The target is a GIY-YIG nuclease family protein from Actinomycetes, possibly a single domain of it: MDNETYLALSRICGHHLLRPCPGPYEIDPEEMPTASAAVYIAADERNQVCYVGSVCRPKDPEGLASHVREYLKAVQKTARWRYLYVLPLRSNTAEAEVRGIAGEVSGWLLPYDRERWSDSD

The starting binder is a 90-residue minibinder: MTPVIITIVYRGRDGEHVVRVRSDSDVMTVRVGDAIVDVYRAGNVFLVKIRRSDGVTINFRIRREGNRARVTYDANDPYVRIERVRVREV

The predicted pose of the binder on its target:
């Protein structure tokens, strides 16, 4: 995913976005931005999106890192994951809103194969 | 932010539709006929959602590349066909 697409997706978060964190991040709990809530986008080694998910742990300031650590224990599900793109959200974001943002983001992450159209003239 | 006109021509079950919206901000929502259109943009990337009154939604990922636009779309109705997408500076 290129930086402009990441930034456009970040607009979906509105005022809930803690700050932009342009990626990608290696899939490693130690590399995660500090956030108790986030939407994350997992990509493979070819930078193709594998999964869009969310975390909402208001009592854990490192909720994203904790979630990634737990997910890495489920090796079969994460075998293709190479990178994460992260949309960190403010800790007061309601869980329903966190999940809603993740669903919205997921609806935009389409295969990169596409038709071309003629010039805009 | 540089204003552009986004023109989308698509065909649904009920025929051909033309949606034209002026985009001049990071986030906007506008009514076009019966439909609500959301636009999220950064640089040359435009995420456009058309929400029709009949419940059909169409999500476009548009990247402007000079005089051309590269487009991917998904819709919750398999009969939707995209005929043209254009992004032109005002």
């Amino acid at each position: 995913m290129d930086n402009e697409t990441y930034l456009a997706l970040s607009r979906i978060c509105g005022h809930h976005l803690l700050r932009p964190c342009p990626g990608p991040y290696e899939i490693d709990p130690e590399e995660m931005p500090t956030a108790s809530a986030a939407v994350y986008i997992a990509a493979d080694e070819r930078n193709q999106v594998c999964y869009v998910g969310s975390v909402c742990r208001p009592k854990d300031p490192e909720g994203l890192a904790s979630h990634v650590r737990e997910y890495l224990k489920a090796v079969q599900k994460t075998a293709r994951w190479r990178y994460l793109y992260v949309l960190p959200l403010r800790s007061n974001t309601a869980e329903a809103e966190v999940r809603g943002i993740a669903g919205e983001v997921s609806g935009w992450l389409l295969p990169y194969d596409r038709e071309r159209w003629s010039d805009s003239d | 932010m540089t204003p552009v006109i986004i023109t989308i021509v698509y065909r649904g079950r009920d025929g051909e539709h033309v949606v034209r919206v002026r985009s001049d901000s990071d986030v906007m929502t506008v009514r076009v006929g019966d439909a609500i259109v959301d636009v999220y943009r950064a640089g040359n990337v435009f995420l456009v959602k058309i929400r029709r009154s009949d419940g059909v939604t169409i999500n476009f990922r548009i990247r402007r590349e000079g005089n051309r636009a590269r487009v991917t779309y998904d819709a919750n109705d398999p009969y939707v066909r995209i005929e043209r997408v254009r992004v032109r500076e005002v």

The site is largely helical and joins two stretches of the target. One includes Glu4, Thr5, Leu7, Ala8, Leu9, Arg11 and Ile12; the other includes Glu104, Trp108 and the loop residue Leu110. The binder meets this mix of hydrophobic and charged groups mainly with its strands. All structures and effects on binding described here come from computation, and none from experiment. Each step makes one or more substitutions in the incumbent, the best design so far.

Problem: Binder Leu47, on strand 5, rests against target Ala8, Leu9 and Trp108. Which word fits the predicted binding of the Leu47→Arg variant, stronger or weaker?

Solution: Weaker, by far, and no reliable bound arrangement emerges. Arginine probably brings a charge into a hydrophobic patch that cannot compensate for it. The starting design remains the incumbent.

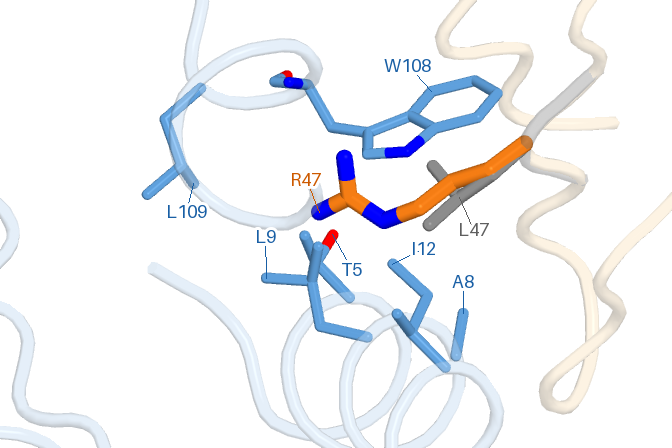
Leu47→Arg is laid onto the earlier pose, with the old side chain gray, the new one orange, and target residues, including Ala8, Leu9 and Trp108, blue. In every panel, a dashed line is a polar contact in that particular model; only those that persist from model to model count as bonds in the text.

Problem: If you try Leu47→Ile at that same contact with target Ala8, Leu9 and Trp108, what outcome do you anticipate?

Solution: A large predicted decline, with the binder's placement uncertain. Isoleucine matches leucine in size and hydrophobicity but branches nearer the backbone, which suggests that shape matters here. Leucine stays.

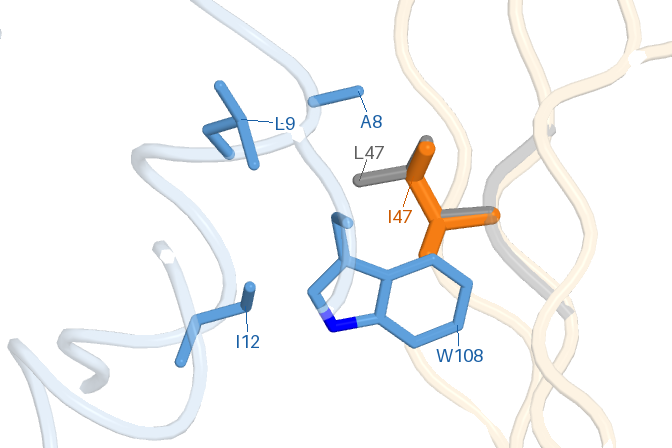
Leu47→Ile is overlaid on the earlier pose beside target Ala8, Leu9, Ile12 and Trp108.

Problem: Binder Lys49, on strand 5, forms a salt bridge with target Glu104 and lies against Trp108. Binder Arg88, on strand 8, touches target Asp121 and hydrogen-bonds to its backbone. Is Lys49→Val with Arg88→Lys likely to strengthen binding?

Solution: No, predicted binding is far weaker, with no trustworthy model of the complex, and both are dropped. Valine cannot form a salt bridge, a plausible cause, though the substitutions are not tested apart.

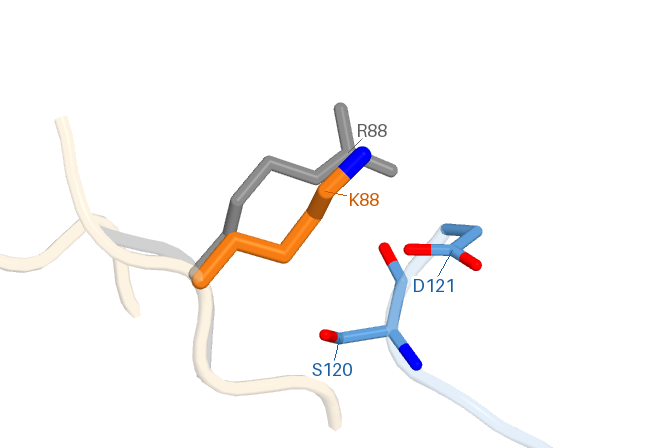
Arg88→Lys is placed on the earlier pose near target Ser120 and Asp121.

Problem: Binder Leu47 still sits against target Ala8, Leu9 and Trp108. In your view, does Leu47→Val leave the target more firmly bound than the incumbent does?

Solution: No, much less firmly in the prediction, which settles on no dependable pose. Valine is shorter and, like isoleucine, branches early, so it may fail to fill leucine's space. The incumbent stands.

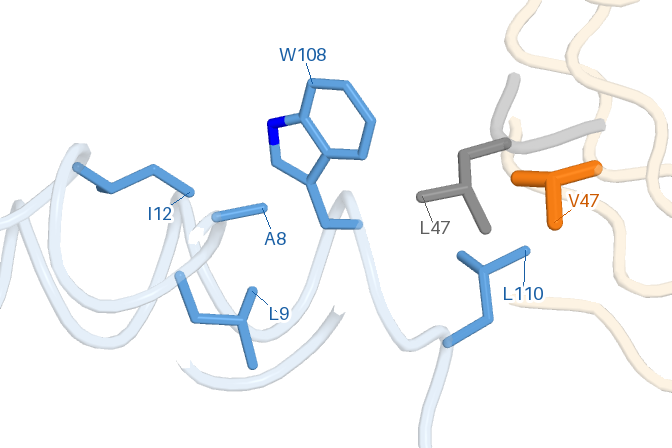
Leu47→Val appears with target Ala8, Leu9, Ile12, Trp108 and Leu110.

Problem: Binder Arg86, on strand 8, leans on target Ser120. Does the Arg86→Gln variant gain or lose predicted affinity?

Solution: It gains predicted affinity and becomes the incumbent. Gln86 has no lasting contact with the target, but the pose shifts. Binder Asn59 gains a hydrogen bond to the backbone of target Gly107, while binder Asn67 loses its backbone bond with target Ser120 and binder Arg88 stops packing against target Asp121. The benefit may come from this resettling.

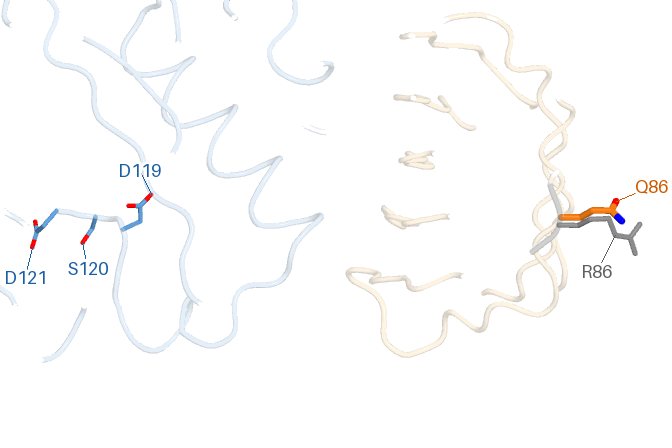
Arg86→Gln is shown with target Asp119, Ser120 and Asp121.

Problem: Binder Asp26, in a loop, forms a salt bridge with target Arg11, and binder Arg63, on strand 6, now pairs with target Asp2 and Glu4. Is Asp26→Glu with Arg63→Tyr an improvement over the incumbent?

Solution: No, it is a large predicted setback, and neither is kept. Glu26 preserves the bridge to Arg11, whereas Tyr63 only grazes Asp2 and Glu4. Losing the positive charge beside these acids is the likelier cause, although the paired change leaves that unproven.

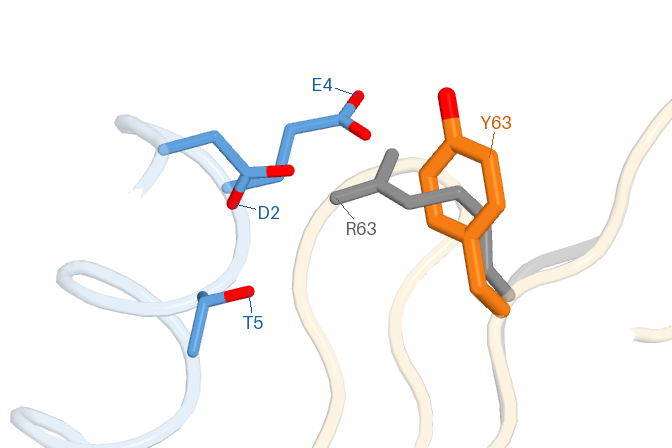
Arg63→Tyr is shown beside target Asp2, Glu4 and Thr5.

Problem: Binder Lys49 pairs with target Glu104 and rests on Trp108. Pick the word for predicted binding after Lys49→Arg: stronger or weaker?

Solution: Neither; it is about equal, so lysine stays. Arg49 keeps both the salt bridge and the packing, suggesting that either long, positive side chain can serve here.

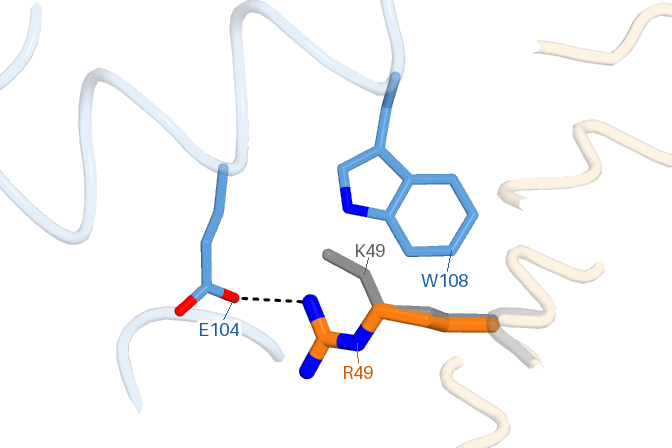
Lys49→Arg appears with target Glu104 and Trp108.

Problem: Binder Tyr40, on strand 4, lies against target Arg11, Ile12 and Trp108, and binder Asp26 pairs with that same arginine. What do you anticipate from Asp26→Glu with Tyr40→Asp?

Solution: A steep decline in predicted binding, without a credible pose, so the pair is discarded. Replacing a broad aromatic ring with a small acid probably removes packing across both stretches of the site, though Glu26 may contribute.

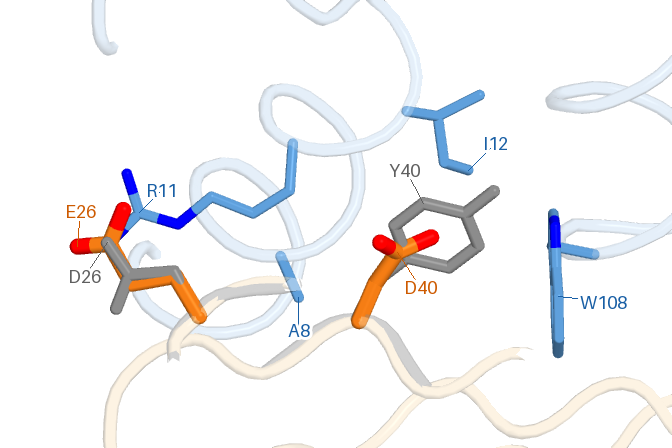
Tyr40→Asp and Asp26→Glu are laid onto the earlier pose with target Ala8, Arg11, Ile12 and Trp108.

Problem: Binder Val45, on strand 5, contacts target Glu4 and Thr5, while binder Asp26 bridges to target Arg11. Is Asp26→Glu with Val45→Leu likely to strengthen binding?

Solution: No, it is predicted to weaken it greatly, and the incumbent holds. Both new residues keep the old contacts, but binder Tyr40 comes away from target Trp108 and binder Asn59 loses its bond to target Gly107. The larger leucine may nudge the strands out of place, but its effect is not isolated.

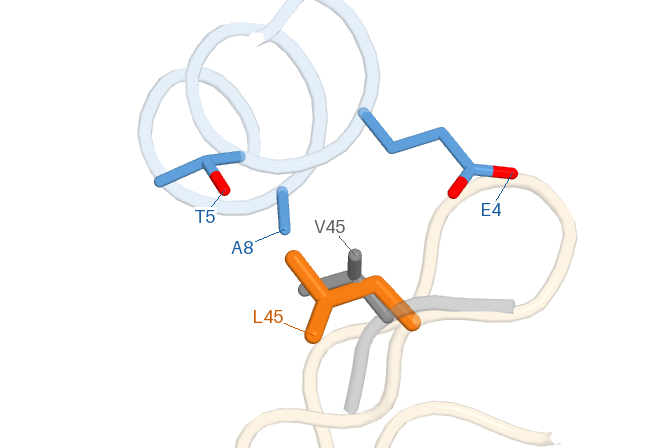
Val45→Leu is shown with target Glu4, Thr5 and Ala8.

Problem: Binder Asn59, on strand 6, bonds to the backbone of target Gly107 and touches Trp108; binder Val45 meets target Glu4 and Thr5. Do you think Val45→Ser with Asn59→Glu holds the target more firmly?

Solution: No, far less firmly by prediction, with the docking unresolved, and both are set aside. Serine offers less hydrophobic surface, and glutamate cannot donate a hydrogen bond to a backbone carbonyl. Either or both could be responsible.

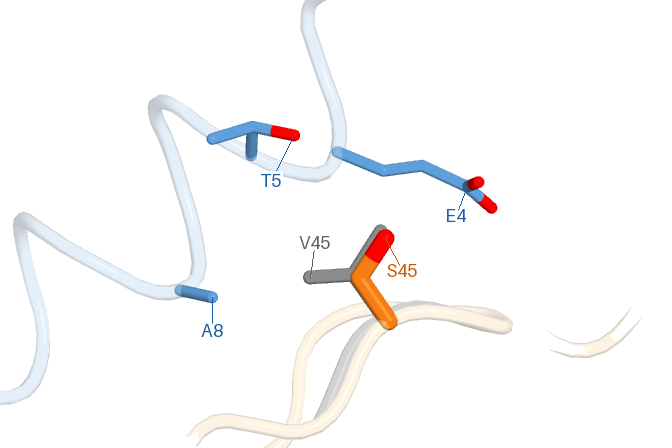
Val45→Ser is overlaid on the earlier pose near target Glu4, Thr5 and Ala8.

Problem: Binder Asp26 has its salt bridge to target Arg11, and binder Asn59 its contacts with target Gly107 and Trp108. Say whether Asp26→Ser with Asn59→His gains or loses predicted affinity.

Solution: Neither; computed affinity is essentially unchanged, as is the incumbent. Ser26 still touches Arg11 without the salt bridge, and His59 lies against Gly107 and Trp108 without the hydrogen bond. Both polar interactions seem dispensable, unless the substitutions offset each other.

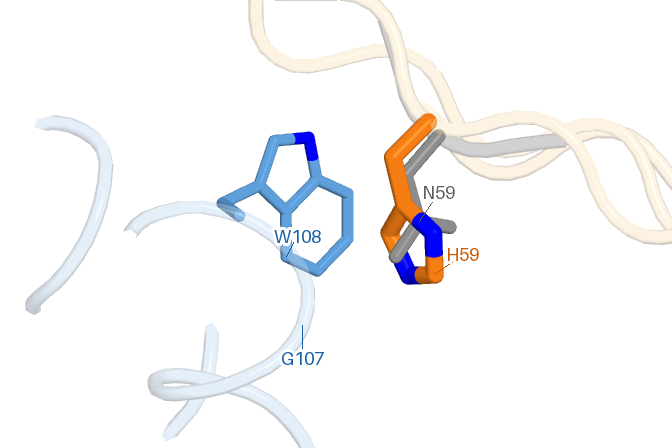
Asn59→His appears beside target Gly107 and Trp108.

Problem: On binder strand 6, Phe60 only brushes target Trp108, and Arg61 now makes scant contact with target Trp108 and Leu109. Is Phe60→Leu with Arg61→Leu an improvement over the incumbent?

Solution: Yes, a predicted improvement, and both join Gln86 in the new incumbent. The backbones of binder Leu60 and Val48 now hydrogen-bond to target Trp108, while Leu61 just skims target Thr5 and Trp108. The leucines may let the strands settle more closely around the tryptophan, but neither can be credited alone.

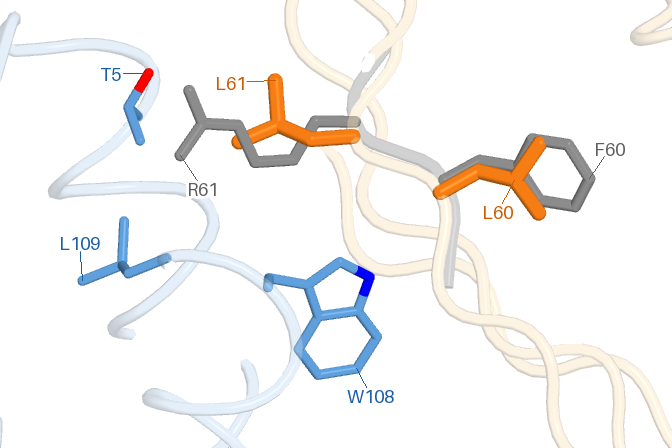
Arg61→Leu and Phe60→Leu are shown with target Thr5, Trp108 and Leu109.

Problem: Binder Asp74, on strand 7, rests against target Leu110. Is predicted binding stronger or weaker with Asp74→Gly?

Solution: Neither; it is about equal, and aspartate is retained. Gly74 hardly reaches Leu110, and binder Asn59 loses its bond to target Gly107. Those contacts appear to contribute little.

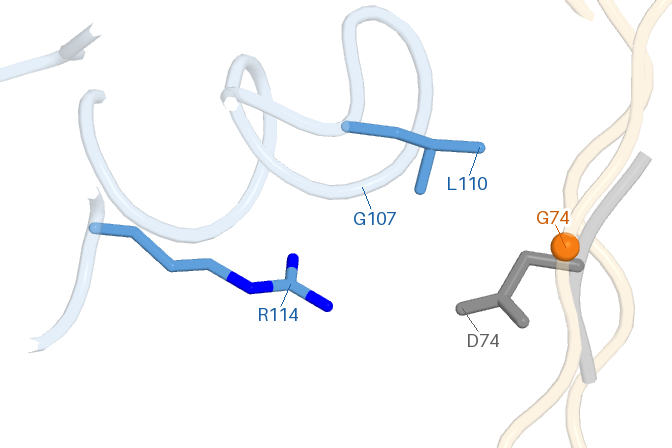
Asp74→Gly appears with target Gly107, Leu110 and Arg114.

Problem: Binder Val27, on strand 3, packs against target Arg11, and binder Val45 against target Glu4 and Thr5. If you try Val27→Glu with Val45→Arg, what do you expect?

Solution: A large decline in predicted binding, with no convincing complex, so both valines stay. The new charges look complementary to Arg11 and Glu4, but long, charged side chains may fit poorly where compact ones pack. Their separate effects are unknown.

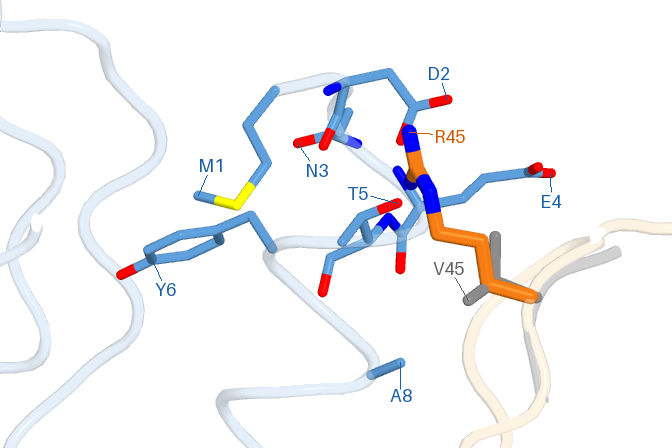
Val45→Arg is laid onto the earlier pose among target residues including Asp2, Glu4, Thr5 and Ala8.

Problem: Binder Leu47 continues to contact target Ala8, Leu9 and Trp108. Is Leu47→Phe likely to strengthen binding?

Solution: No, modelled binding is far weaker, and leucine remains. Phe47 keeps those neighbours and also reaches target Ile12, while binder Asn59 loses its bond to target Gly107. That loss is tolerated in other steps, so the contacts alone do not explain the drop. The ring may be too bulky for a snug fit.

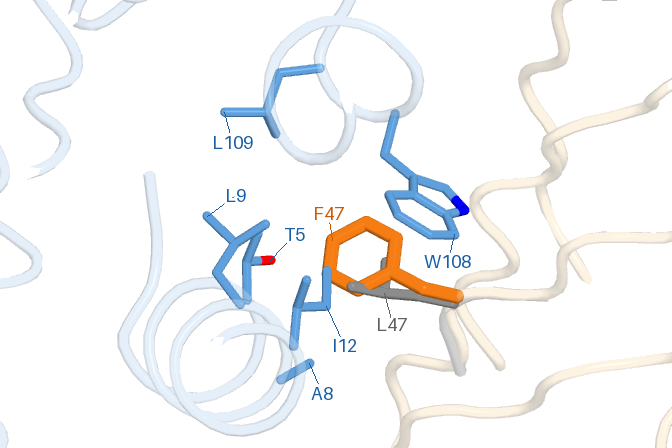
Leu47→Phe is shown among target residues including Ala8, Leu9, Ile12 and Trp108.

Problem: Binder Val45 sits on target Glu4 and Thr5. Would you judge that Val45→Phe leaves the target more firmly bound?

Solution: No, the predicted hold is much looser, and the binder cannot be placed with confidence. Valine stays. This step isolates position 45 and suggests little room for a large side chain against the helix, consistent with the leucine and arginine variants.

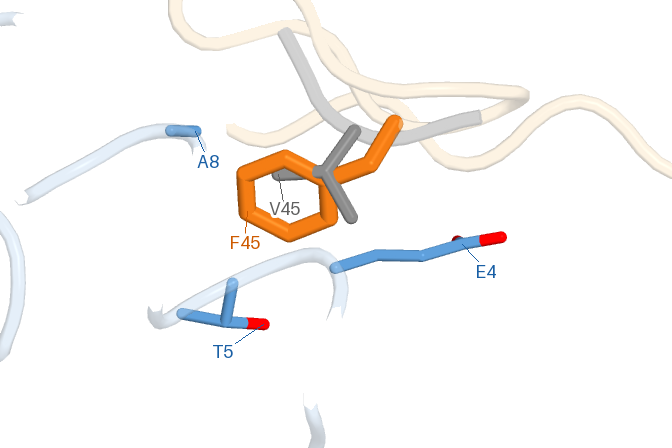
Val45→Phe appears beside target Glu4, Thr5 and Ala8.

Problem: Binder Tyr73, on strand 7, makes only glancing contact with target Leu110. Does Tyr73→Met gain or lose predicted affinity?

Solution: Neither; predicted affinity is about the same, and tyrosine is kept. Met73 touches Leu110 just as lightly, so this position probably adds little to the interface.

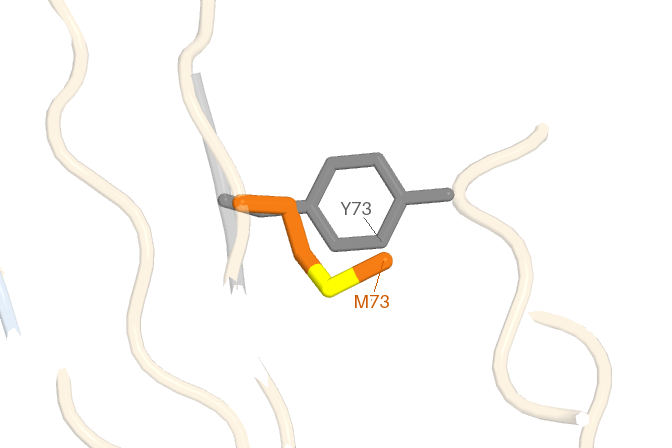
Tyr73→Met is shown with no target residue close enough to be drawn.

The best design overall carries Phe60→Leu, Arg61→Leu and Arg86→Gln, and is predicted to bind far better than the start, with a confidently modelled interface: MTPVIITIVYRGRDGEHVVRVRSDSDVMTVRVGDAIVDVYRAGNVFLVKIRRSDGVTINLLIRREGNRARVTYDANDPYVRIERVQVREV

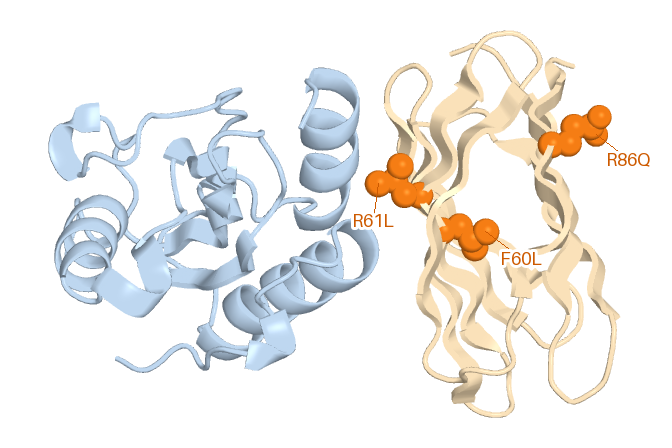
The whole final complex shows the target in pale blue and the binder in pale orange, with orange spheres for side chains that differ from the start.

The predictions favor a binder whose strands fit closely over target Ala8, Leu9, Ile12 and Trp108. The clearest preference is leucine at binder position 47, where charged, early-branching and aromatic replacements all fare far worse. Position 45 favors compact, hydrophobic valine. Paired substitutions suggest, less certainly, keeping an aromatic tyrosine at 40 and valine at 27. Leucines at 60 and 61 are favored together, accompanied by backbone hydrogen bonds to target Trp108, and glutamine is preferred to arginine at 86 despite making no steady contact.

Around that core, the predictions support lysine or arginine at binder position 49 facing target Glu104, and probably arginine at 63 facing target Asp2. Binder positions 26, 59, 73 and 74 tolerate at least some change. The things to avoid are charge or extra bulk in the closely packed centre, any trimming of its hydrophobic side chains, and removal of the positive partners for the target's acids.